Binder mutations at the interface with FliN

A phenylalanine on one of the target's strands is the most distinctive residue of this site, its ring bordered by several residues of the starting binder. The target is the flagellar motor switch phosphatase FliN from Eubacteriales, possibly a single domain of it, and the binder is a 93-residue minibinder. All structures and binding outcomes described here come from computational prediction, not from measurement.

Target sequence: MSEKFDRVLDIELKVSAILGRTQIALKDIFELSKGSLIELDTFEDQEVEITVNGRMIGYGQVVIVDDSFGVRITRILGEEELAKTLA

Starting binder sequence: SDDDDDEEVTIEVSPPEIPINKKDVKSKSNLIDILDKKMSKGVPLKITIYKNGKKLVSASGVFKSPKLIKSNGKLVLEIVDDDIDDFLAALLQ

In the starting model, the binder's strands form backbone hydrogen bonds along the target's strands, while its helices cover hydrophobic side chains. Every mutation is in the binder, and each variant is built from and compared with the best design so far.

1. This variant changes lysine 22 to tyrosine and lysine 41 to tyrosine, both in loops. Lys22 touches target Ile11 and Leu13 and hydrogen-bonds to the backbones of Ile11 and Leu86, while Lys41 only grazes target Phe69 and Gly70. Predicted binding is preserved. Tyr22 trades the Leu86 hydrogen bond for contact with that residue, and Tyr41 meets target Ser68, so gains and losses may cancel.

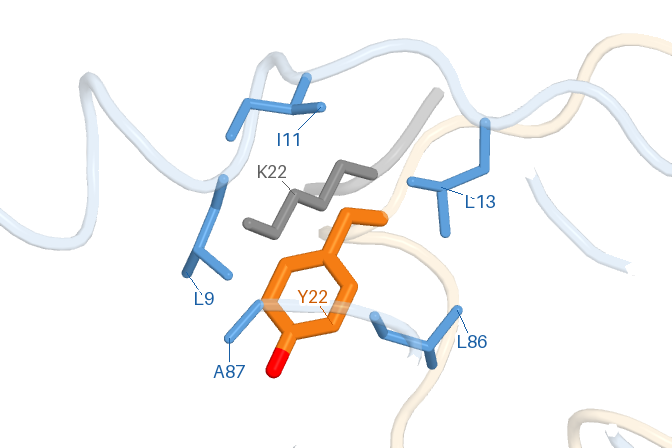
Lysine 22 to tyrosine near target Ile11, Leu13 and Leu86, with the old side chain gray, the new one orange and target residues blue. These views use one predicted model apiece and draw its polar contacts as dashes; the description keeps to bonds found in a majority of the models.

2. Proline 15 to glutamate is combined with lysine 22 to leucine. Pro15, in a loop, rests against target Ala17 and Phe69, and Lys22 reaches target Ile11, Leu13 and Leu86. The predicted affinity class is unaltered. Glu15 hydrogen-bonds with target Ser16, Ala17 and Val71, helped by a backbone NH that proline lacks. Leu22 holds only Ile11, which may offset that gain.

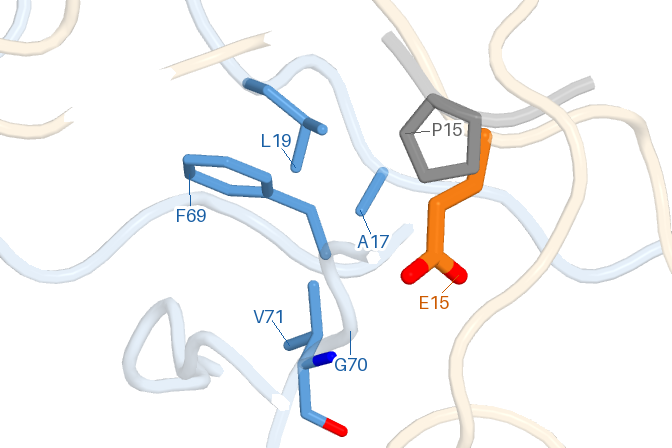
Proline 15 to glutamate near target Ala17, Phe69 and Val71.

3. The mutation is leucine 45 to proline, at a strand position touching target Leu19 and Phe69. The modelled complex seems just as tightly bound. Pro45 keeps Phe69 but loses Leu19, and salt bridges appear elsewhere, possibly compensating for the shorter side chain.

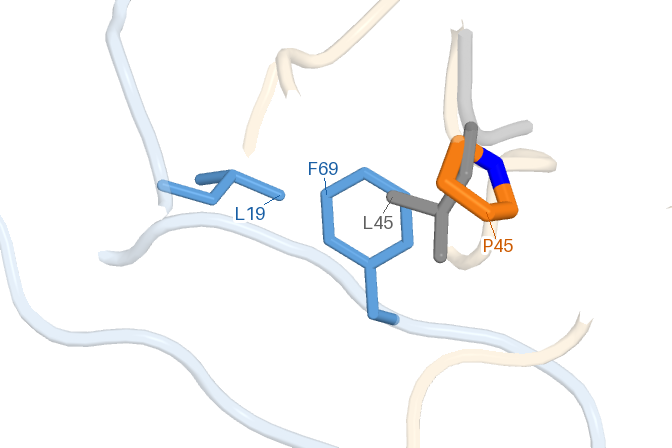
Leucine 45 to proline near target Leu19 and Phe69.

4. Aspartate 36 to serine alters a residue of the first helix that only brushes target Ile73. The variant is predicted to be an equivalent binder. Ser36 is just as marginal, probably because neither short polar side chain offers much to an isoleucine.

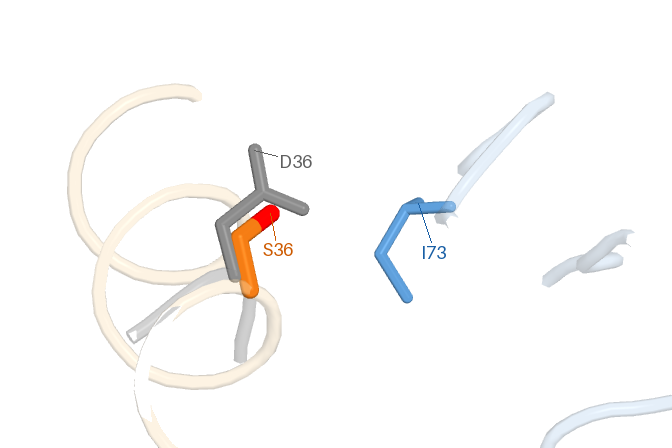
Aspartate 36 to serine near target Ile73.

5. Valine 13 to threonine falls in the first strand, where Val13 pairs with the backbone of target Leu19 and Gly20 and touches Leu19 and Leu40. Binding is preserved in the prediction. Thr13 loses the side-chain contact with Leu19 but keeps the rest, and its similar branched shape likely sustains the strand pairing.

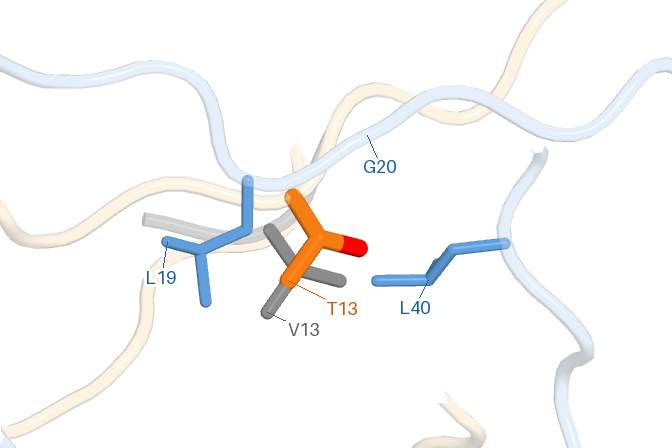
Valine 13 to threonine near target Leu19, Gly20 and Leu40.

6. Leucine 91 to isoleucine changes a residue of the second helix that lies against target Ile29 and Phe30. The computed affinity class is unchanged. Ile91 retains only Phe30, suggesting that this hydrophobic patch tolerates a change of shape.

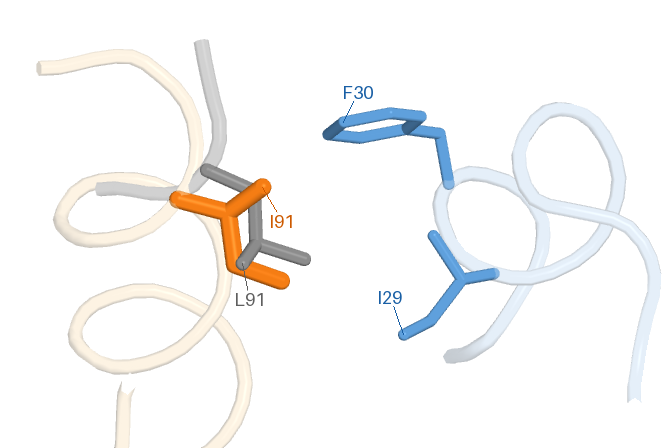
Leucine 91 to isoleucine near target Ile29 and Phe30.

7. This variant carries glutamate 7 to aspartate and proline 15 to aspartate. Glu7, in a loop, shares a backbone hydrogen bond with target Leu26, and Pro15 touches target Ala17 and Phe69. The predicted complex appears equally tight. Asp7 keeps its bond and rests against Leu26, while Asp15 hydrogen-bonds with target Ser16 and Ala17. Binder Val43 loses its backbone bond to Phe69, perhaps cancelling these additions.

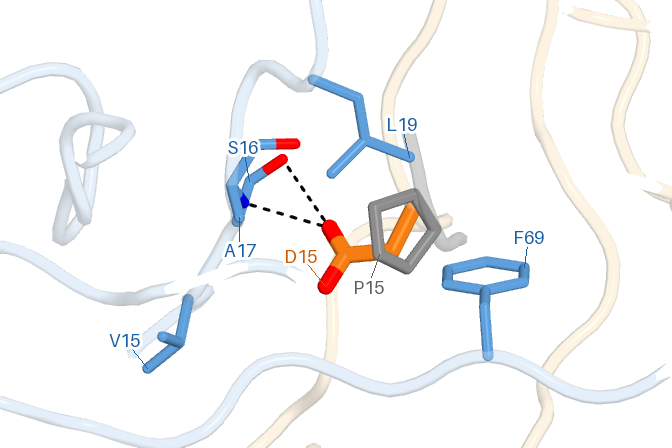
Proline 15 to aspartate near target Ser16, Ala17 and Phe69.

8. Glutamate 78 to serine shortens a strand residue lying over target Gly35 and Leu37. The model rates the result an equivalent binder. Ser78 hardly reaches the target, so the glutamate may contribute little, although new hydrogen bonds and a salt bridge elsewhere could mask a loss.

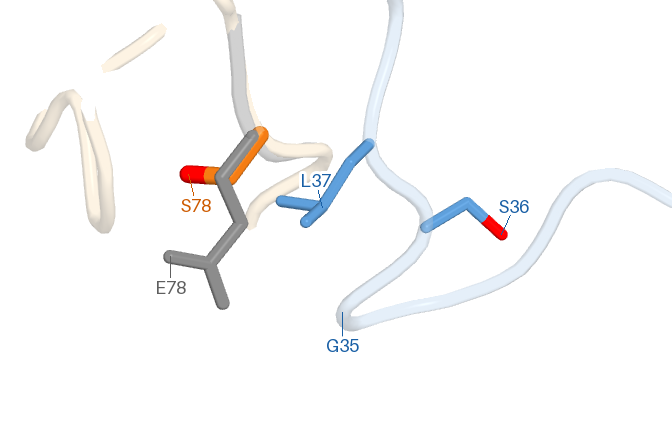
Glutamate 78 to serine near target Gly35, Ser36 and Leu37.

9. Serine 65 to leucine affects a loop residue with no consistent target contact. Predicted binding is maintained. Leu65 reaches target Asp67 and Ser68, polar residues that probably offer a leucine little hydrophobic surface. None of the mutations up to this point is carried forward.

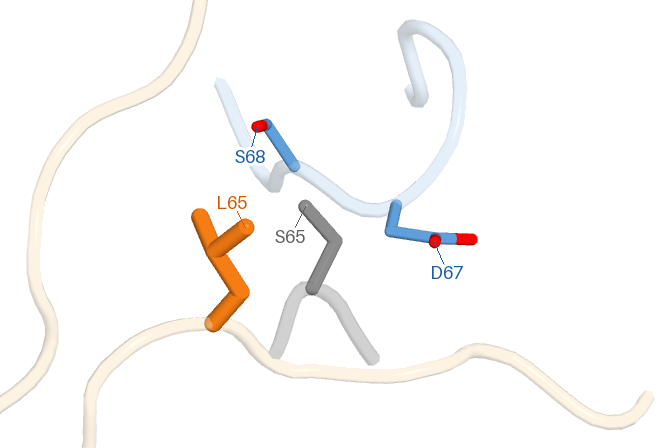
Serine 65 to leucine near target Asp67 and Ser68, with the old binder superimposed on the new pose.

10. Aspartate 36 to glutamate is paired with glutamate 78 to leucine. Asp36 skims target Ile73, and Glu78 lies over target Gly35 and Leu37. The predicted affinity class improves, making this the best design so far, and both mutations are carried forward. The longer Glu36 settles against Ile73, and Leu78 gives Gly35 and Leu37 a nonpolar partner. Binder Lys67 also gains a salt bridge with target Asp67. Better hydrophobic coverage is a plausible cause, but neither mutation is tested alone.

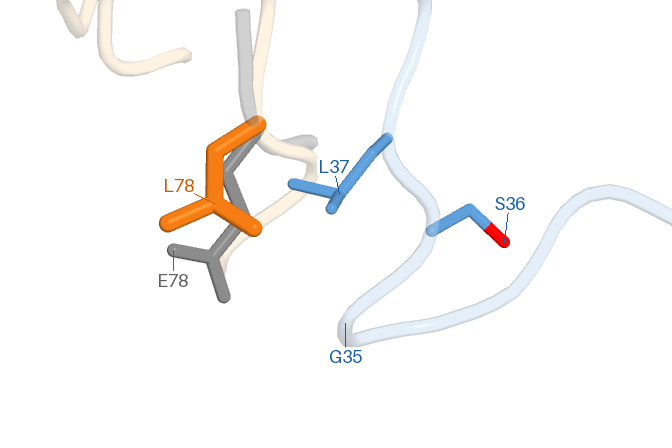
Glutamate 78 to leucine near target Gly35, Ser36 and Leu37.

11. Leucine 31 to threonine and glutamate 36 to serine both alter the first helix, where Leu31 touches target Leu82 and Glu36 touches target Ile73. The modelled complex seems more loosely bound, and the mutations are dropped. The binder shifts, placing Thr31 by target Glu44, Gln46 and Val62, leaving Ser36 without a stable partner and breaking the backbone bond between binder Ile20 and target Leu13. Removing both hydrophobic contacts may unseat the helix, though their separate effects are unknown.

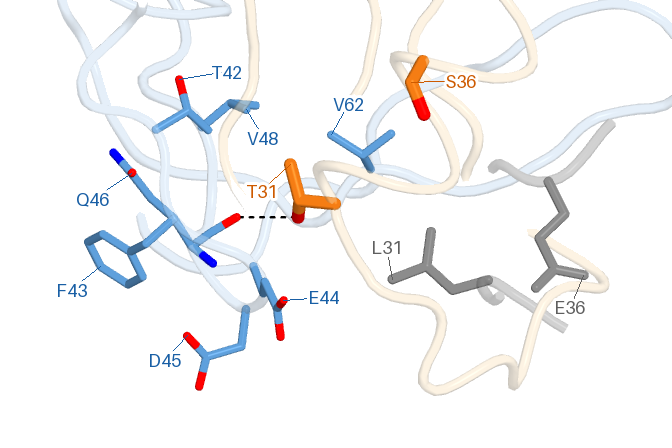
Leucine 31 to threonine and glutamate 36 to serine, with the old binder superimposed on the new pose and target Glu44, Gln46 and Val62 among the residues drawn.

12. This variant combines glutamate 7 to glycine with leucine 78 to lysine. Glu7 bonds to the backbone of target Leu26, and Leu78 covers target Gly35 and Leu37. It is predicted to bind as well as the best design so far, which stays in place. Gly7 keeps the backbone bond, which needs no side chain. Lys78 still touches Leu37, probably through its aliphatic stem, suggesting that leucine is not essential here.

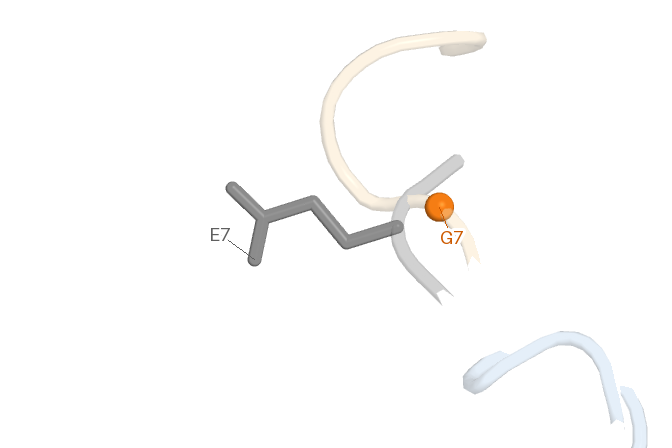
Glutamate 7 to glycine, with no target residue close enough to be drawn.

13. Valine 43 to leucine changes a loop residue that touches target Phe69 and hydrogen-bonds with its backbone. Predicted binding is improved, and Leu43 is carried forward in the new best design so far. It keeps both interactions and extends to target Gly70. The longer side chain likely fills space left open beside the ring by the glycine.

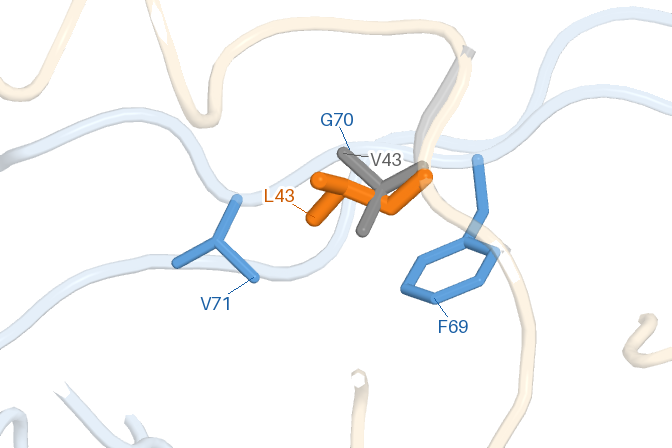
Valine 43 to leucine near target Phe69, Gly70 and Val71.

14. Isoleucine 18 to valine is combined with leucine 45 to proline. Ile18, in the second strand, pairs with the backbone of target Val15, and Leu45 touches target Phe69. The predicted affinity class is compromised, and neither mutation is kept. Both new residues retain those contacts, but binder Leu43 loses target Gly70. Proline may disturb the neighboring loop, although it is tolerated in the starting design and this pairing cannot assign the cause.

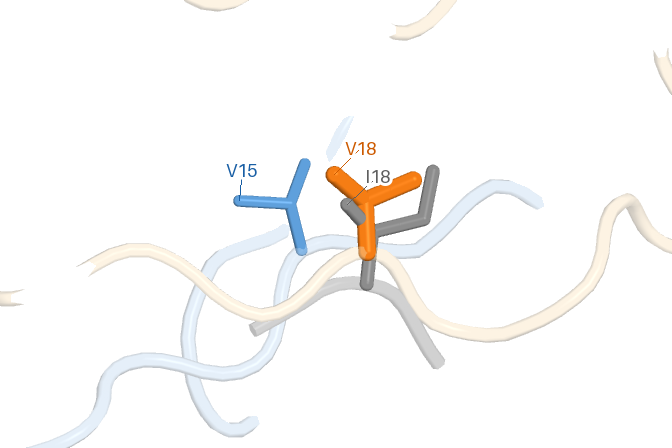
Isoleucine 18 to valine near target Val15.

15. Isoleucine 18 to valine is now made alone, at the position paired with target Val15. The complex again seems more loosely bound in the model, so Ile18 stays. Val18 keeps the backbone bond, while binder Lys28 and Lys70 lose hydrogen bonds to target Leu77 and Glu44, respectively. The local contacts do not explain the decline, but this mutation could account for variant 14 without the proline.

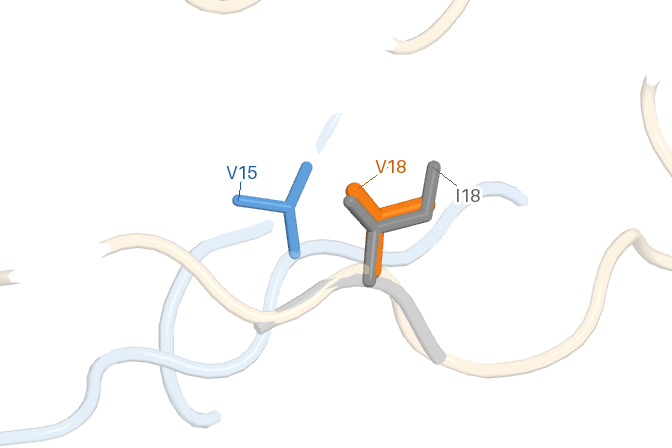
Isoleucine 18 to valine beside target Val15.

16. Serine 14 to threonine enlarges a first-strand residue that lightly touches target Ala17, Ile18 and Leu19. The result is predicted to be a poorer binder and is not kept. Thr14 makes firmer contact with Ala17 and Ile18, but binder Leu75 loses target Leu40 and binder Lys70 loses its hydrogen bond to target Glu44. The added methyl group may displace neighboring parts of the interface.

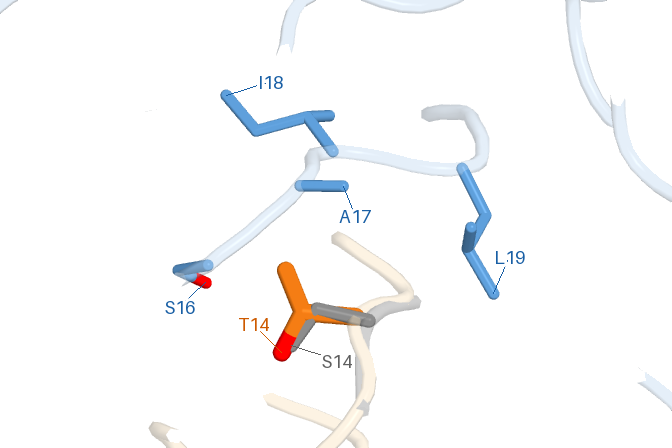
Serine 14 to threonine near target Ala17, Ile18 and Leu19.

17. Glutamate 12 to leucine accompanies lysine 28 to aspartate. Glu12, in the first strand, touches target Ile18 and forms a salt bridge with target Arg21. Lys28, in the first helix, touches target Ile76 and Leu82 and hydrogen-bonds with Ile76, Leu77 and Glu79. Predicted binding is impaired, and both mutations are dropped. Leu12 still touches Ile18 and Arg21 but cannot form the salt bridge, while Asp28 loses the lysine's contacts and brings a negative charge close to Glu79. Either change could be responsible.

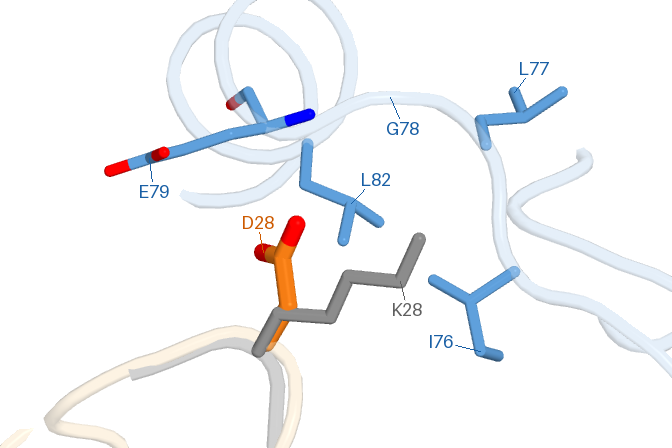
Lysine 28 to aspartate near target Ile76, Leu77, Glu79 and Leu82.

The best design overall is variant 13, which carries aspartate 36 to glutamate, valine 43 to leucine and glutamate 78 to leucine. It is predicted to bind better than the starting design, with a confidently modelled interface.

Final binder sequence: SDDDDDEEVTIEVSPPEIPINKKDVKSKSNLIDILEKKMSKGLPLKITIYKNGKKLVSASGVFKSPKLIKSNGKLVLLIVDDDIDDFLAALLQ

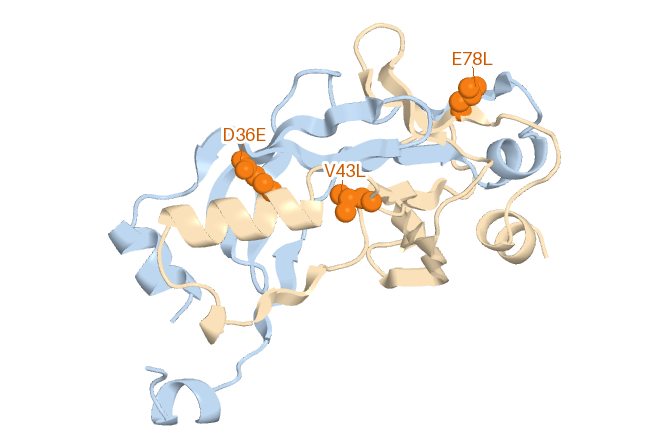
The final complex, with the target pale blue, the binder pale orange and the side chains that differ from the start shown as orange spheres.

The predictions favor a binder that pairs its backbone with the target's strands and covers the adjacent hydrophobic residues. Binder positions 9, 11 and 13 follow the target from Ile24 to Leu19, positions 18 and 20 meet Val15 and Leu13, and positions 75, 77 and 79 follow it from Thr42 to Gly35. Nonpolar side chains occupy all of these.

The clearest single gain is leucine at binder position 43, spanning target Phe69 and Gly70. Glutamate at 36, long enough to reach target Ile73, is favored together with leucine at 78 over target Leu37, where lysine also appears acceptable. Isoleucine at 18 and the small serine at 14 are each preferred to the close substitute tried. On the evidence of paired mutations, the predictions also favor keeping leucine at 31 against target Leu82, glutamate at 12 opposite target Arg21, and lysine at 28 beside the target backbone at Ile76 and Leu77.

Binder positions 7, 15, 22 and 65 tolerate the substitutions tried, and extra contacts there bring no predicted gain. The changes to avoid are valine at 18, threonine at 14, small polar residues at 31 and 36 together, and loss of the Arg21 salt bridge combined with an acidic residue beside target Glu79.